Client: The target is a DUF6287 domain-containing protein from Streptococcus.

Target sequence: MNKIRAIAVTVILTIALGACGQKSATPPSSSRTNDTTQAVTTDSSSLATTEIPSTSENPVSFRYLSMDIQAISQGDYSSVIGKWVREDGEGTFVFNSVGLVGDSTISTSSKIVDGILETGIKNSGGYGVGWLMIPAGVPIPRDYYEEKDESDINRDRMYGAHTSFKNINSAEVFYRVPPQTNIESNPLTTNDTGVRLESGPDTINYANTILGPLNWSIIESNYNRTESIPFELLQGENGFLFRVYRNGVIISHTKDAIVYIP

Starting minibinder: SIEEVIRRVDELNARYGDLLLEDDLVDALSENREARRELRELIERGGTVEEAERVYERFRESIREKLKRAGKWGLFE

Predicted starting complex, target first:
Amino acid sequence: MNKIRAIAVTVILTIALGACGQKSATPPSSSRTNDTTQAVTTDSSSLATTEIPSTSENPVSFRYLSMDIQAISQGDYSSVIGKWVREDGEGTFVFNSVGLVGDSTISTSSKIVDGILETGIKNSGGYGVGWLMIPAGVPIPRDYYEEKDESDINRDRMYGAHTSFKNINSAEVFYRVPPQTNIESNPLTTNDTGVRLESGPDTINYANTILGPLNWSIIESNYNRTESIPFELLQGENGFLFRVYRNGVIISHTKDAIVYIP
Amino acid sequence: SIEEVIRRVDELNARYGDLLLEDDLVDALSENREARRELRELIERGGTVEEAERVYERFRESIREKLKRAGKWGLFE
Repeated sequence: MNKIRAIAVTVILTIALGACGQKSATPPSSSRTNDTTQAVTTDSSSLATTEIPSTSENPVSFRYLSMDIQAISQGDYSSVIGKWVREDGEGTFVFNSVGLVGDSTISTSSKIVDGILETGIKNSGGYGVGWLMIPAGVPIPRDYYEEKDESDINRDRMYGAHTSFKNINSAEVFYRVPPQTNIESNPLTTNDTGVRLESGPDTINYANTILGPLNWSIIESNYNRTESIPFELLQGENGFLFRVYRNGVIISHTKDAIVYIP
Repeated sequence: SIEEVIRRVDELNARYGDLLLEDDLVDALSENREARRELRELIERGGTVEEAERVYERFRESIREKLKRAGKWGLFE
């Protein structure tokens, strides 16, 4: 299905960053190769079990952190950061690390039942909808529909459950928009993401946009390295820890997993 | 029929669910799901419409109380 319909409202997505900040128009990609760290080899022997510089092979293709409804129920939305669009294009929601971006809010009250999360989304006027967050591989219980569930069980998905439960129509299911970066393996092996962050304020502004405005502190920075893509380790006022890379990739430091690819 | 009672349960949530307070919205979604399951079990074991009506009335009363907490009681039919 190729036709994107409608509503691609992603405040941050386009502009905020936008605004310029993207500066993603960074200069031609750094021609400097990024740093590579190597293990030391022992010379003669026995003493060191060498962590020989391992193969420089790329790891298996990266994936987003799988939807983690347990963490979400505790207020950690890292596993669902990004833009979620209804398959028919008629709706868009954007998550940062702590909830929804924009005028709607996601309930802090939720229940996990049969492997899915039941919660709610409300607008500023107090009107809301029941909201389901369903990890890949988990069927939606028969209790939510009359005859058929047309959602893709192989994908993390979300669904508004405020209406009659006759059928779950594939057109009404929300899926995460894949990153625009074309990666075939580890996204930390390319600068070609459209994003190039300078250390300090640039990285902080990016984190405010993608992860939420959590009064980020830079705990560690390795921007002087040249053998790999540098990052800054940021800590939010709520204690969340993220590595924000120069190319805009973000990794949860505590889970050591990707939560955002530009 | 019990099937008609299922439709009436769904209509309560569809009509009133988005008027509830945030925490009550989540509870109503969960209670609707539980009610549907109970009603389908009644169909499977040959339960009575009277049993089904009790499931409906329990859910209806729960929605009524939630609307009262939201200050929307006047909209309840």

Consultant: Every structure and outcome here is a prediction, with no binding measurements behind it.

Client: What do Asp23→Ser and Asp27→Glu do in the binder's second helix?

Consultant: Predicted binding is essentially unchanged, so the starting design remains the parent sequence. Ser23 gives up the aspartate's packing against target Ser109, while Glu27, still acidic, preserves the salt bridge to target Lys111.

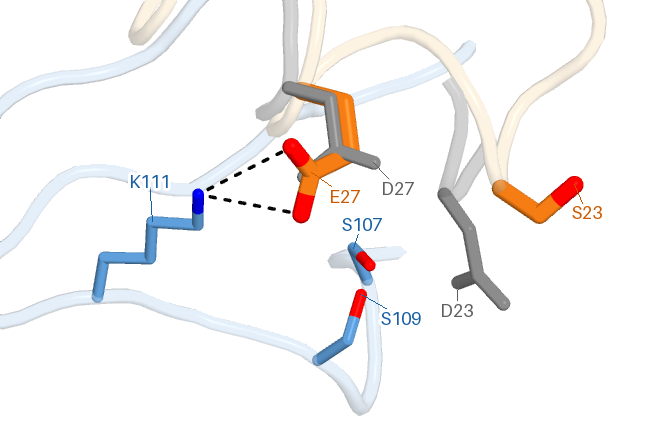
Asp23→Ser and Asp27→Glu near target Ser109 and Lys111, with old side chains gray, new ones orange and target residues blue. Each close-up shows one of several predicted models, with close polar atoms joined by dashes; some don't hold up in repeat predictions, and the text doesn't count them.

Client: And Asp10→Glu in the first helix, with Arg40→Met in the second?

Consultant: The pair is predicted to weaken binding greatly. Asp10 rests on target Phe165, and Arg40 forms a salt bridge with target Glu146 that methionine cannot make. The variant has no reliable modelled placement, so neither substitution can be singled out.

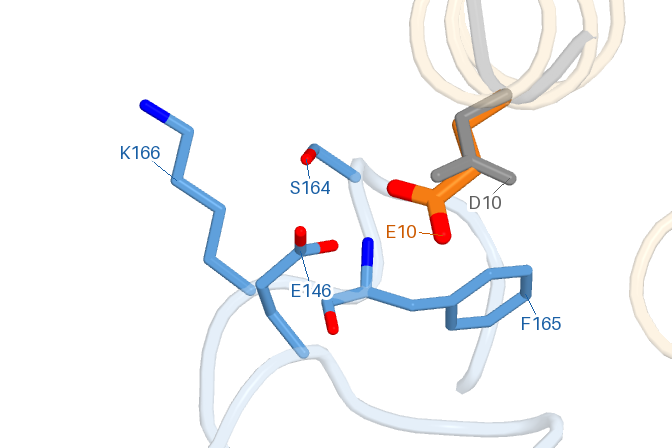
Asp10→Glu overlaid on the parent's pose, near target Glu146 and Phe165.

Client: What about Leu21→Glu and Glu22→Phe, where the loop enters the second helix?

Consultant: Predicted binding is improved, and this becomes the parent sequence. The binder shifts, trading Glu22's hydrogen bonds to target Ser107 for a ring lying across Ser107, Gly120, Ile121, Lys122 and Gly128. Glycines leave backbone exposed, which plausibly suits a flat ring. Leu21 only grazes target Lys122 and Glu21 makes no lasting contact, but the substitutions are not tested separately.

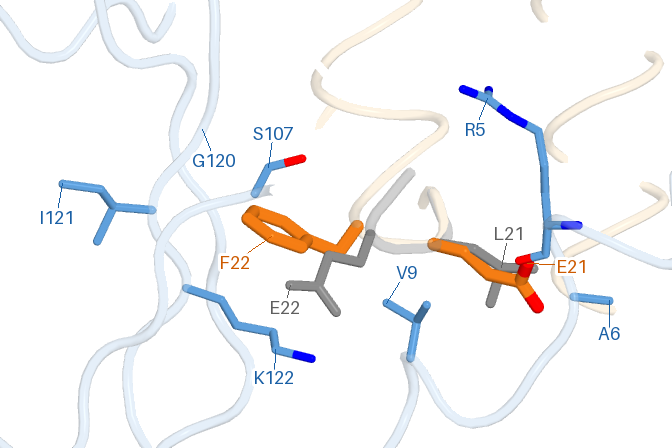
Leu21→Glu and Glu22→Phe in the new pose, with target Ser107, Gly120, Ile121 and Lys122.

Client: How does Arg36→Ser fare, farther along that helix?

Consultant: It is predicted to weaken binding. Arg36 hydrogen-bonds to the backbone of target Asp143 and Tyr145 and packs against Ser164 and Phe165. Serine holds none of these contacts, presumably for lack of reach.

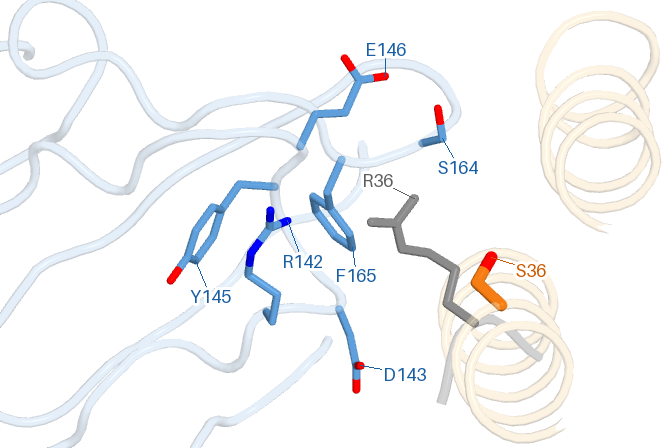
Arg36→Ser with target Asp143, Tyr145, Ser164 and Phe165.

Client: What comes of Asn13→Met in the first helix?

Consultant: Predicted binding is improved, and Met13 joins the parent sequence. Its own contacts explain little: asparagine brushes target His162, and methionine brushes Thr163. The gain may come from a shift of the binder, which pairs its Asp10 with target Lys166 and brings its Asp23 and Val26 against target Ser109.

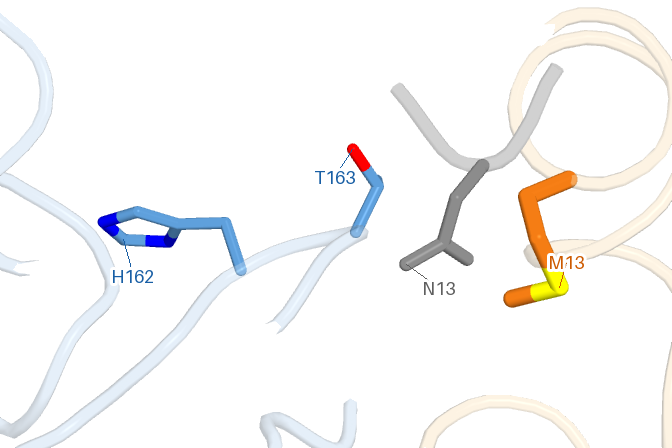
Asn13→Met beside target His162 and Thr163.

Client: What happens with Phe22→Leu?

Consultant: Predicted binding is sharply reduced. Leucine covers much of the same target patch but misses Gly128, and the binder moves, separating its Asp10 from target Lys166. Hydrophobicity alone seems insufficient here, and a flat shape may matter.

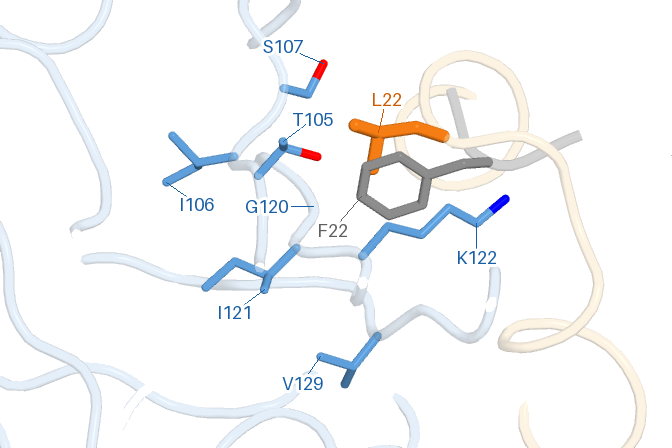
Phe22→Leu with target Ser107, Gly120, Ile121 and Lys122.

Client: And Met13→Arg together with Arg33→Ala?

Consultant: They are predicted to weaken binding severely, leaving no dependable pose. Met13 is peripheral, but Arg33, midway along the second helix, forms a salt bridge with target Glu118, hydrogen-bonds to Tyr144 and packs against Val113, Asp143 and Phe165. Alanine cannot replace that network, though Arg13 may also contribute to the loss.

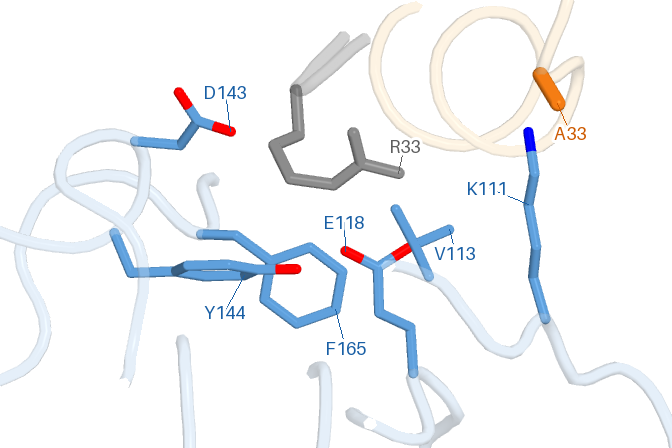
Arg33→Ala overlaid on the parent's pose, with target Glu118, Tyr144 and Phe165.

Client: What about Asp23→Asn with Arg33→Gln?

Consultant: Predicted binding is greatly reduced, and the binder's position is uncertain. In the parent sequence, Asp23 hydrogen-bonds to target Ser107 and touches Ser109. Both substitutions remove a charge, but I suspect the second more: glutamine cannot form a salt bridge with target Glu118, and an earlier design tolerates losing Asp23.

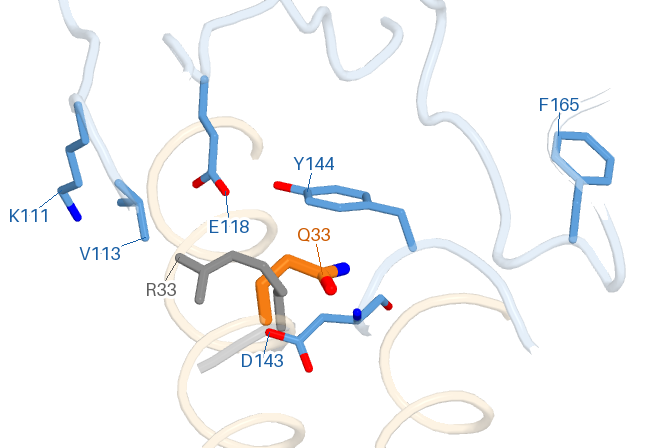
Arg33→Gln with target Val113, Glu118, Asp143 and Tyr144.

Client: How does Met13→Arg do alongside Val26→Ser?

Consultant: This design is predicted to weaken binding greatly, despite new hydrogen bonds from Arg13 to the backbone of target Ala161 and Thr163. Val26, in the second helix, packs against target Ser107, Ser109 and Thr119; serine keeps the Thr119 contact and bonds to Ser109's backbone. The binder shifts, pulling its Phe22 off the target glycines and its Asp10 off Lys166. Either substitution could be responsible.

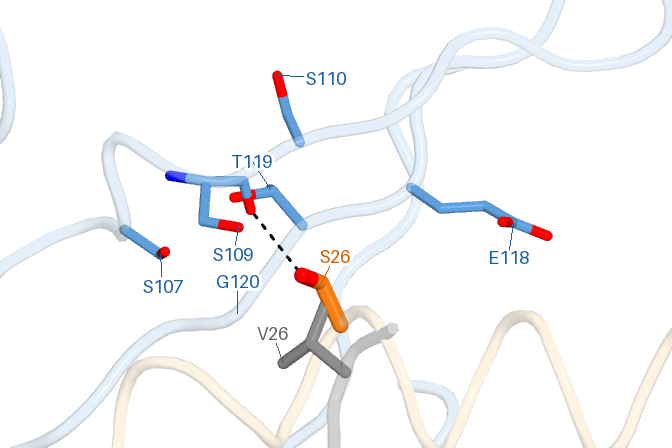
Val26→Ser with target Ser107, Ser109 and Thr119.

Client: What does Phe22→His do?

Consultant: Predicted binding is about unchanged, and Phe22 stays. Histidine loses target Ser107 but still covers Gly120, Ile121, Lys122 and Gly128, which supports the idea that a flat ring suits this patch. The bridge from binder Asp10 to target Lys166 also disappears, so that bridge is not always needed.

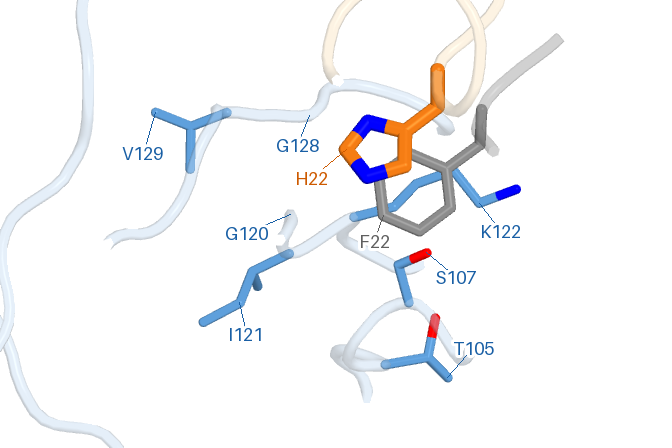
Phe22→His with target Gly120, Ile121, Lys122 and Gly128.

Client: And Asp10→Asn with Met13→Gln?

Consultant: Predicted binding is much reduced. Neutral Asn10 rests on target Phe165 instead of pairing with Lys166, and Gln13 packs against target Thr163. The binder shifts, and its second helix loses contact with target Ser109 and Ser164. The substitutions' separate shares are unknown.

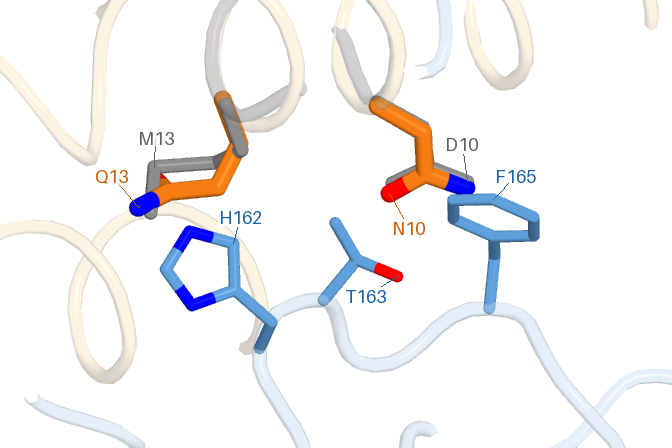
Asp10→Asn and Met13→Gln in the new pose, with target Thr163 and Phe165.

Client: What about Ser30→Gly and Arg40→Ser, both in the second helix?

Consultant: Together they are predicted to weaken binding. Ser30 packs against target Lys111 and hydrogen-bonds to Glu118, whereas glycine only skims the surface and tends to destabilize helices. Arg40 loses just a faint contact with target Asp143, so position 30 is the likelier cause.

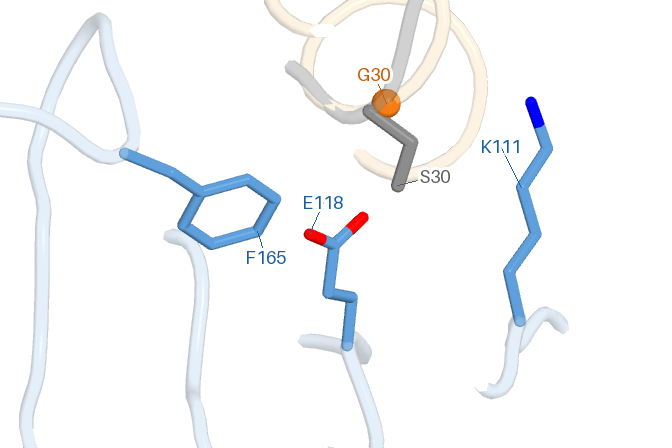
Ser30→Gly with target Lys111, Glu118 and Phe165.

Client: How do Leu29→Ile and Arg37→Met fare in the same helix?

Consultant: Predicted binding is severely reduced, with no trustworthy pose. Leu29 nestles against target Thr163, Ser164 and Phe165, where isoleucine's branch near the backbone might fit poorly. Methionine cannot reproduce Arg37's salt bridges to target Asp114 and Asp143. Either change could account for the result.

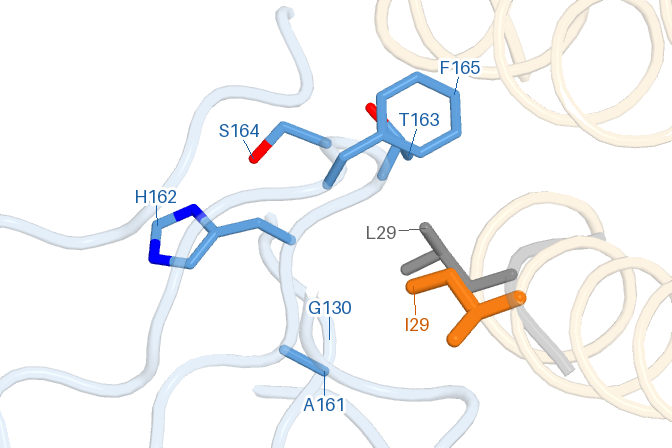
Leu29→Ile with target Thr163, Ser164 and Phe165.

Client: And Arg37→Asn alone?

Consultant: That is predicted to weaken binding greatly. Asparagine hydrogen-bonds to target Asp143, but the salt bridges to Asp114 and Asp143 are gone. This acidic patch apparently needs a long, positively charged partner.

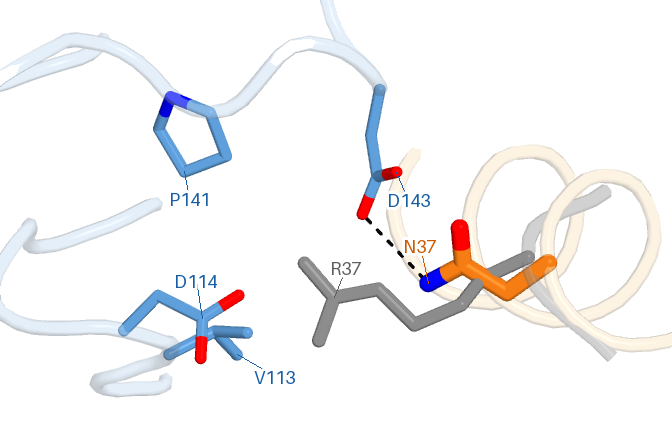
Arg37→Asn with target Asp114 and Asp143.

Client: What is the effect of Met13→Lys?

Consultant: Predicted binding is sharply reduced. Like methionine, lysine makes only glancing contact, here with target Ala161, His162 and Thr163. However, the binder moves, losing target Lys166 and Ser109 and bringing its Arg40 near the like-charged target Arg142. Position 13 may act by influencing how the whole binder sits.

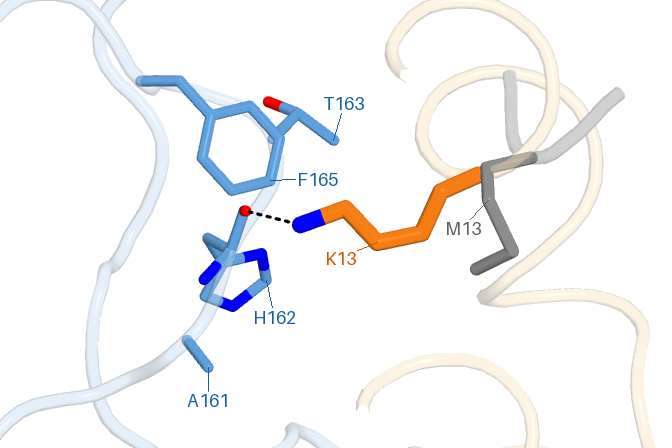
Met13→Lys with target Ala161, His162 and Thr163.

Client: And Asp10→Gln?

Consultant: This substitution is predicted to weaken binding greatly. A hydrogen bond to target Glu146 replaces the salt bridge to Lys166, and the second helix loses its packing against target Ser109 and Ser164. Charge may not be the whole explanation, since the earlier design containing Glu10 also fares poorly, albeit with another substitution.

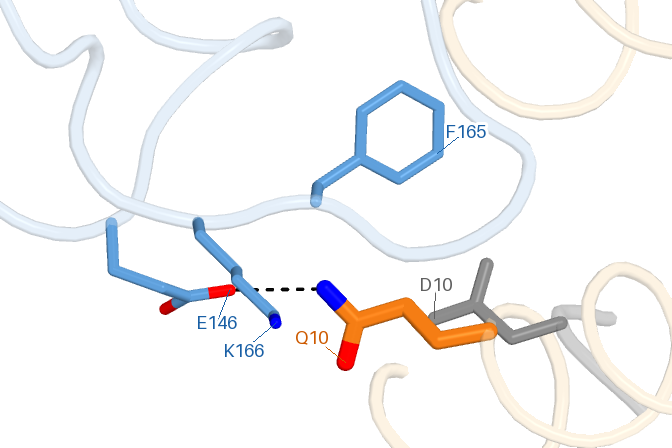
Asp10→Gln with target Glu146, Phe165 and Lys166.

Client: What about Arg33→Leu with Arg40→Lys?

Consultant: Predicted binding is greatly reduced. Leu33 still packs against target Tyr144 and Phe165 but loses the Glu118 salt bridge and the Tyr144 hydrogen bond, and the binder shifts. Lys40 gains a hydrogen bond to the backbone of target Arg142. Losing Arg33 is the probable cause, though no design changes it alone.

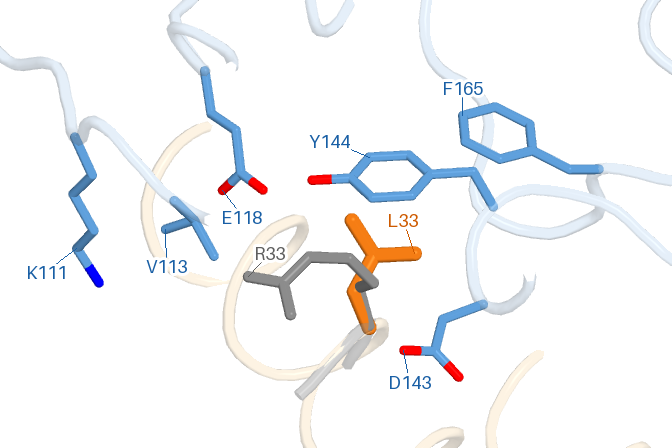
Arg33→Leu with target Glu118, Tyr144 and Phe165.

Client: Which design comes out best overall?

Consultant: The one carrying Asn13→Met, Leu21→Glu and Glu22→Phe. Its predicted binding is greatly improved over the start, and its interface is modelled with confidence.

Final sequence: SIEEVIRRVDELMARYGDLLEFDDLVDALSENREARRELRELIERGGTVEEAERVYERFRESIREKLKRAGKWGLFE

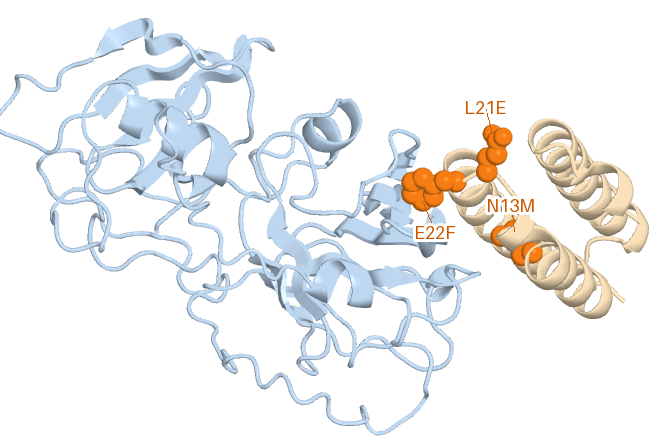
The final complex, with the target pale blue, the binder pale orange and side chains that differ from the start as orange spheres.

Client: So what does this target want from a binder?

Consultant: The predictions favor a second helix with a flat ring at one end and arginines toward the other. Phenylalanine or histidine at binder position 22 covers the target patch around Gly120 and Gly128. Arg37 meets target Asp114 and Asp143, Arg36 reaches Ser164 and Lys166 in the final design, and Arg33 engages Glu118 and Tyr144. Between them, binder Val26 and Leu29 supply nonpolar packing and Ser30 a hydrogen bond, though the evidence for these and for Arg33 comes from paired substitutions. In the first helix, the predictions favor Asp10 near target Lys166 and Met13 at the edge of the interface.

They argue against leucine at 22, lysine at 13, glutamine at 10, and short or neutral replacements for those arginines. In these models, an added hydrogen bond does not by itself make up for lost packing or charge pairing.